A phenylalanine on a target helix lay at the heart of this site, with a second phenylalanine a turn away and lysines nearby. The target was a helix-turn-helix domain-containing protein from Staphylococcaceae, and the binder a 91-residue minibinder.

Target sequence: MKEIDETLIYVGKRLKDNREKLMYSQDEVSRRTNIPRIYISKIENGKLKEVKFKVLFKLCDFYRIKLSKILDEINL

Starting binder sequence: MSEEEEEEREEIRRQLYHAIKRYGIALVRYLEELMDRAERTEDEEEREEIEEEVDFLEEVADALWEVLQNGLEPSAFAKLFKVLRERAEEE

Folding the sequences together gives this model.
Amino acid sequence: MKEIDETLIYVGKRLKDNREKLMYSQDEVSRRTNIPRIYISKIENGKLKEVKFKVLFKLCDFYRIKLSKILDEINL
Amino acid sequence: MSEEEEEEREEIRRQLYHAIKRYGIALVRYLEELMDRAERTEDEEEREEIEEEVDFLEEVADALWEVLQNGLEPSAFAKLFKVLRERAEEE
């Protein structure tokens, strides 16, 4: 069951990598998506206890990536 | 309960975990396809119908992920059962 915790950590890392590639701060993403900055921080550090897929999809859409492609990578 | 019965239950639990995970990932892909179709459609009625389905399936995905995070504890299924039951009663 710790396998799912590793999945969340990986997803968070990939979202952080995408934000940094676009040169956005967490504050800037927060302002543009209306997602609270603290929530973005928790997602990126794999610390979000209750996952909301609506929020994950909103971030992926903002970064122009697919969550499913990130999930496919974890088997690597 | 015998050792054989315990081992069989643990194997079933492990199979259930992996099945839920596999179908959860497939659900993520399906949601992405629905969202893409909603974006492309010019039919307002179709868009509203898709968006309602997306809202529902996002709740299902949240609940499935909670089940996985809590190691398939019976209490972790409460949210999933509520979401599915409420949808079934609407019909």

The binder's first helix set Val28, Leu31, Glu32 and Met35 against that central residue, the target's Phe57. Its second helix ran past the target's Phe53 and Lys54 toward Ile4 and Leu8. All structures and binding outcomes here were computed, not measured. Each design was compared with the reference, the best sequence so far, initially the starting binder.

With Lys21Val/Leu31Phe/Asp62Ser, the complex was predicted to be far looser than the reference. Val21 gave up a salt bridge to the target's Glu3 and met Leu76 instead. Phe31 reached beyond the target's Phe57 to Phe53 and Lys54, while Ser62 lost the aspartate's hydrogen bond to the Phe53 backbone. The binder shifted, suggesting that the larger ring, the missing bond or both had unseated it.

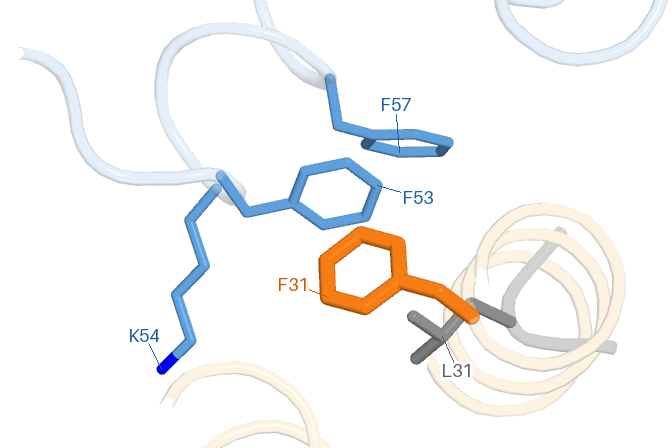
Leu31Phe beside the target's Phe53, Lys54 and Phe57, with the old side chain gray, the new one orange and target residues blue. The close-ups each come from a single predicted structure, whose polar contacts are dashed; the discussion ignores those that don't recur across predictions.

Lys21Leu/Glu58Tyr was probably a neutral change, and the reference stood. Leu21 likewise traded the target's Glu3 for Leu76. Tyr58 kept the glutamate's contacts with the target's Lys54 and Phe57 and added Phe53, but the binder's Asp55 lost its salt bridge to Lys54. Nonpolar gains may have offset the lost charge pairs.

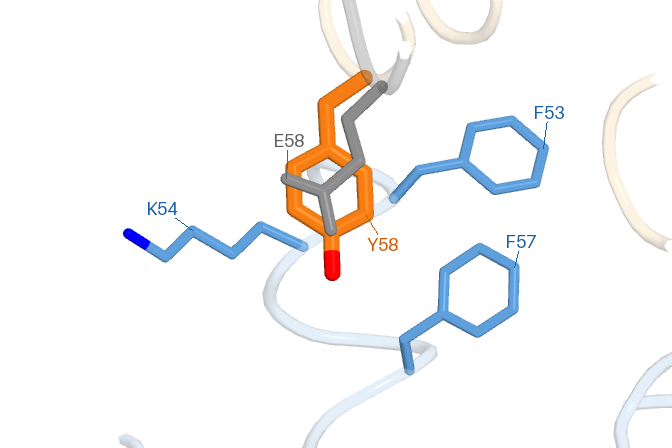
Glu58Tyr with the target's Phe53, Lys54 and Phe57.

In this binder, Arg13Val/Asp62Met/Lys79Tyr sharply reduced predicted binding. Position 13 made no lasting contact before or after, and Tyr79 removed a positive charge from near the target's Lys52, which should have done no harm. Suspicion fell on Met62, which only grazed the target's Lys49 and could not replace the aspartate's hydrogen bond to the Phe53 backbone.

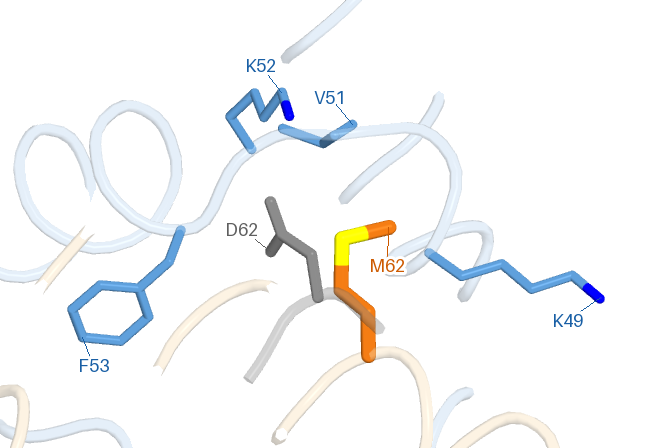
Asp62Met among the target's Lys49, Val51, Lys52 and Phe53.

The expected effect of Glu32Val/Asp36Ile/Gln69Leu on affinity was strongly detrimental. Glu32 had hydrogen-bonded to the backbone of the target's Leu67 and Ser68 and to the Ser68 side chain; valine merely touched Phe57. Ile36 forfeited a salt bridge to the target's Lys66, and Leu69 a hydrogen bond to the Lys49 backbone. The binder moved, plausibly because nonpolar side chains could not supply these directional links.

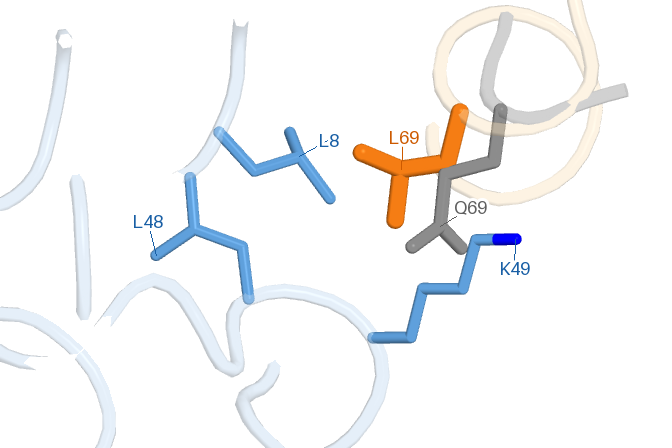
Gln69Leu near the target's Leu8, Leu48 and Lys49, with the old binder laid onto the new pose.

The modeled complex bearing Arg13Val/Glu58Trp was likely much looser than the reference. Trp58 lay against the target's Lys54 and Phe57, as glutamate had, and position 13 remained out of contact. The binder's Asp55 lost its bridge to Lys54, but that had also happened with tyrosine at 58, so the contacts did not explain so large a fall.

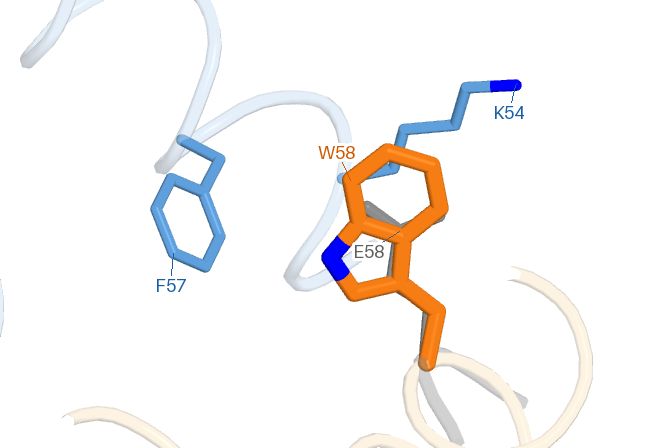
Glu58Trp against the target's Lys54 and Phe57.

Val28Ala/Glu32Lys/Met35Leu was predicted to make a far worse binder, and no reliable bound arrangement emerged. Val28 had nestled among the target's Phe53, Phe57, Leu67, Ser68 and Leu71, and Met35 had rested on Phe57. Alanine would fill less of that hollow, while lysine at 32 would replace a hydrogen-bond acceptor with a positive charge near the target's Lys66. Either could have been costly.

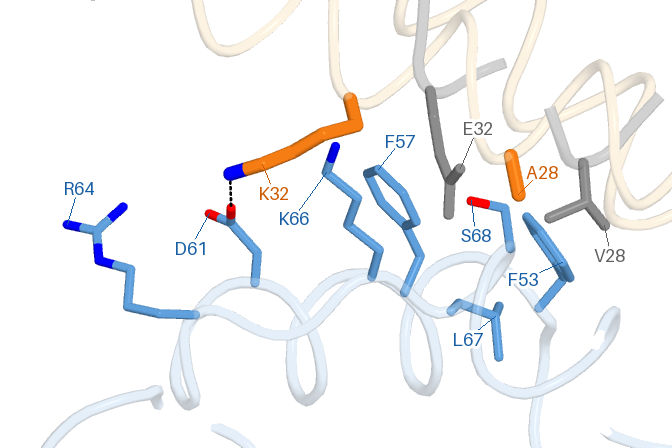
Val28Ala and Glu32Lys with the target's Phe53, Phe57, Asp61, Arg64, Lys66, Leu67 and Ser68.

Lys21Leu/Asp62Ser/Leu68Ala greatly weakened modeled binding. Leu21 touched the target's Ile4 and Leu76, and Ala68 still met Ile4, though with less surface to offer than leucine. Ser62 hardly reached the target's Phe53 and lacked the backbone hydrogen bond. Since Leu21 had appeared in a neutral design, the other two swaps were likelier causes.

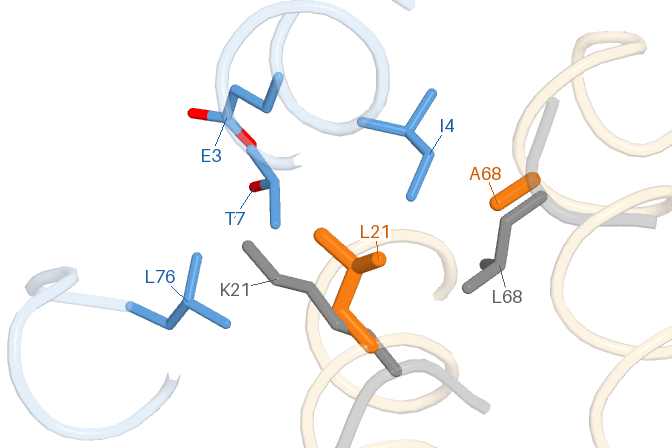
Lys21Leu and Leu68Ala beside the target's Glu3, Ile4, Thr7 and Leu76.

For Val28Phe/Leu31Val, the computed effect on affinity was a large loss. Phe28 kept valine's nonpolar partners on the target but lost Ser68, and the binder's Glu32 also lay less closely against that serine. Val31 still touched the target's Phe57. The ring may have been too bulky for the hollow, although the shorter side chain at 31 could have shared the blame.

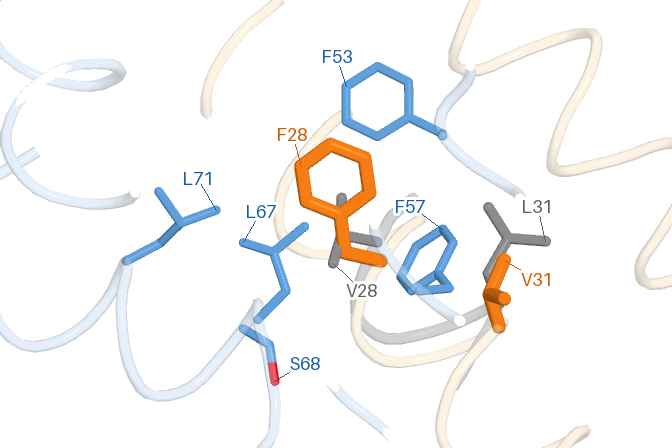
Val28Phe and Leu31Val with the target's Phe53, Phe57, Leu67, Ser68 and Leu71.

Met35Lys/Gln69Phe was expected to give a looser complex than the reference. Lys35 still leaned on the target's Phe57, but brought a charge to an aromatic surface. Phe69 spread over the target's Ile4, Leu8, Leu48 and Lys49 while surrendering glutamine's backbone hydrogen bond. The broader contact apparently did not cover these costs.

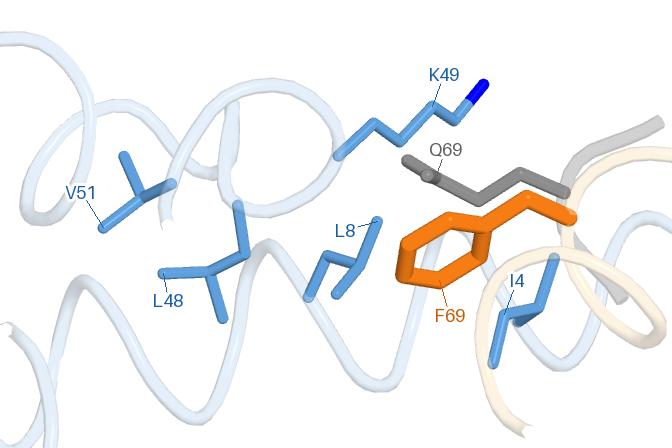
Gln69Phe among the target's Ile4, Leu8, Leu48, Lys49 and Val51.

Tyr17Lys/Arg29Lys/Glu58Arg was computed to be a worse binder. Lys17 lost tyrosine's hydrogen bond to the backbone of the target's Ile4, whereas Lys29 preserved the salt bridge to Asp72. Arg58 placed a positive charge beside the target's Lys54, whose bridge to the binder's Asp55 disappeared. Repulsion and the lost hydrogen bond were both plausible causes.

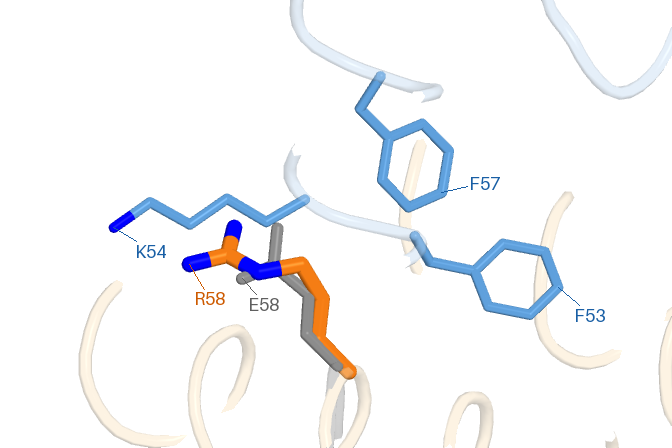
Glu58Arg near the target's Phe53, Lys54 and Phe57.

Lys21Leu/Ile25Phe/Ala61Leu boosted predicted binding, and this design became the reference. Ile25 had only brushed the target's Leu71; phenylalanine covered Thr7, Leu71 and Leu76, with the binder's Leu21 joining it at Leu76. Leu61 touched both Phe53 and Phe57 of the target, where alanine had reached only Phe53. The larger side chains seemed to fill spare nonpolar space while leaving the backbone hydrogen bonds intact, though no swap was tested alone.

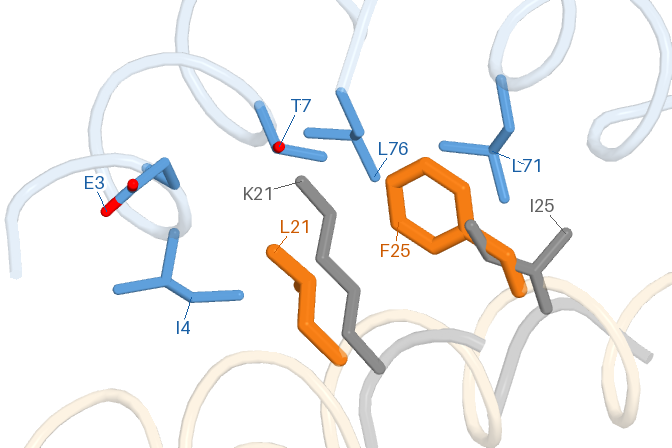
Ile25Phe and Lys21Leu with the target's Glu3, Ile4, Thr7, Leu71 and Leu76.

The predicted effect of Glu10Gly/Arg13Tyr/Leu61Ile was detrimental relative to this new reference. Ile61 held the target's Phe53 but not Phe57, perhaps because it branches closer to the backbone than leucine. Tyr13 lost a contact that arginine now made with the target's Met1. Position 10 lay outside the interface, but glycine could have loosened the binder's first helix.

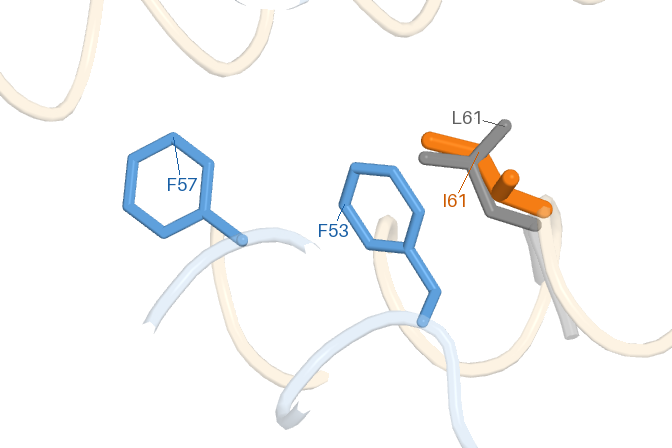
Leu61Ile beside the target's Phe53 and Phe57.

With Phe25Lys/Met35Arg/Trp65Phe, the complex was expected to be about as tight as the reference, which was retained. Lys25 kept the target's Leu71 and Leu76 and formed a salt bridge to Asp72. Arg35 stayed on the target's Phe57 and paired with its Asp61. Phe65 held the target's Ile4 and Phe53 but lacked tryptophan's contacts with Leu8 and Val51. New charge pairs may have balanced the reduced packing.

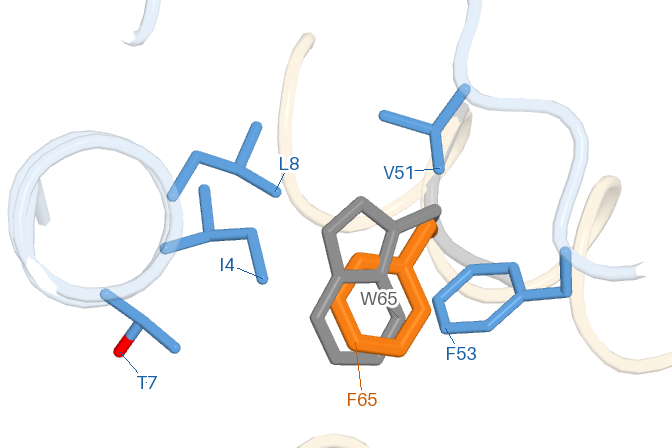
Trp65Phe among the target's Ile4, Thr7, Leu8, Val51 and Phe53.

Tyr17Val/Asp62Tyr was predicted to be a weaker binder. Tyr17 had lain along the target's Met1, Glu3 and Ile4, hydrogen-bonding to the Ile4 backbone; valine reached only Glu3. Tyr62 bonded to the backbone of the target's Val51 instead of Phe53, and the binder's Glu58 and Leu61 both lost Phe57. The substitute bond apparently could not compensate.

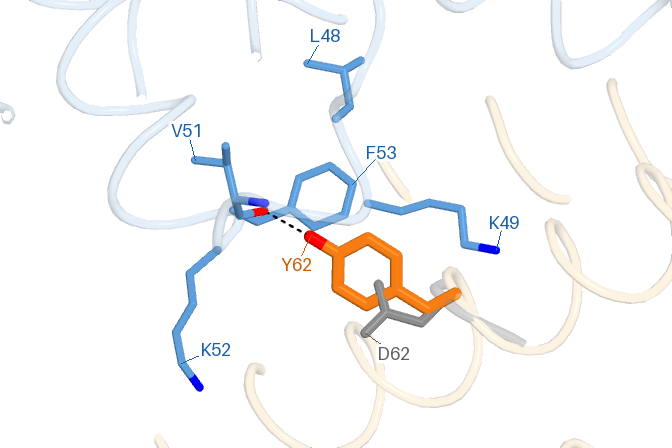
Asp62Tyr near the target's Leu48, Lys49, Val51, Lys52 and Phe53, with the old binder laid onto the new pose.

Glu32Asp/Trp65Phe strengthened modeled binding and was carried forward as the reference. Asp32 no longer touched the target's Phe57, yet kept the hydrogen bonds to Leu67 and Ser68, perhaps holding them with less flexibility than glutamate. Phe65 met the target's Ile4, Leu8 and Phe53, and the binder's Phe25 gained the target's Ile74. Phe65 had previously appeared only with other swaps, so the credit could not be divided.

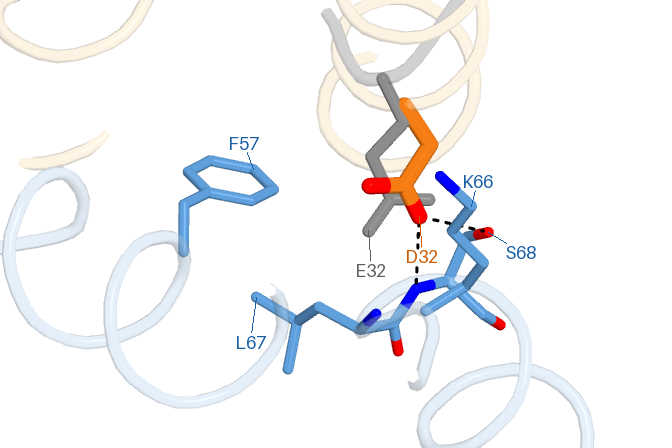
Glu32Asp with the target's Phe57, Lys66, Leu67 and Ser68.

The expected effect of Tyr17Trp/Met35Lys on affinity was unfavorable. Trp17 covered the target's Met1, Glu3 and Ile4 as tyrosine had but, perhaps for lack of the hydroxyl, made no hydrogen bonds to their backbone. Lys35 again touched the target's Phe57 without finding the salt bridge that arginine had. Either swap may have contributed.

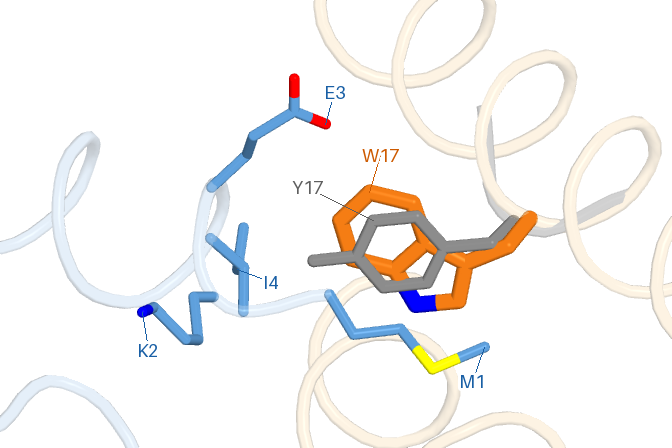
Tyr17Trp beside the target's Met1, Lys2, Glu3 and Ile4.

The best design overall carried Lys21Leu/Ile25Phe/Glu32Asp/Ala61Leu/Trp65Phe. It was predicted to bind far better than the starting binder, with a confidently modeled interface.

Final binder sequence: MSEEEEEEREEIRRQLYHAILRYGFALVRYLDELMDRAERTEDEEEREEIEEEVDFLEEVLDALFEVLQNGLEPSAFAKLFKVLRERAEEE

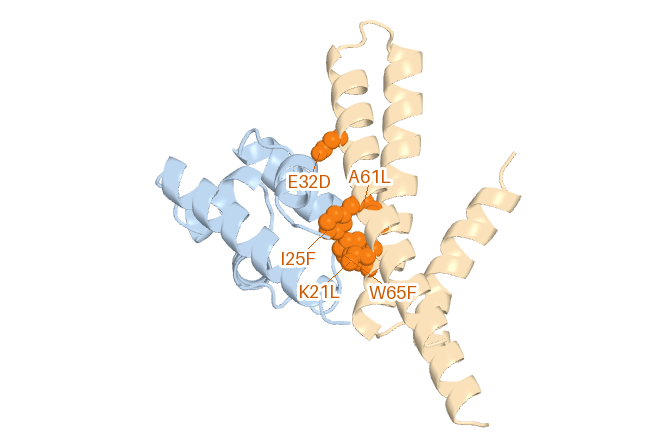
The whole final complex, with the target pale blue, the binder pale orange and side chains that differ from the start as orange spheres.

For this target, the predictions favored closely fitted nonpolar side chains ringed by hydrogen bonds to its backbone, although the combined swaps left each positional preference an inference. Around the target's Phe53 and Phe57, they favored the binder's compact Val28, with Leu31, Met35 and Leu61. The binder's Leu21 and Phe25 suited the patch at the target's Leu71 and Leu76, and Phe65 and Leu68 covered the target's Ile4. Backbone bonds came from the binder's Tyr17, a carboxylate at 32, Asp62 and Gln69. At the rim, the binder's acidic 36, 55 and 58 faced the target's Lys66 and Lys54, and Arg29 faced Asp72. The predictions argued against shrinking or enlarging Val28, placing a positive charge beside the target's Lys54, and, most consistently, trading a backbone-bonding side chain for one that offered only packing.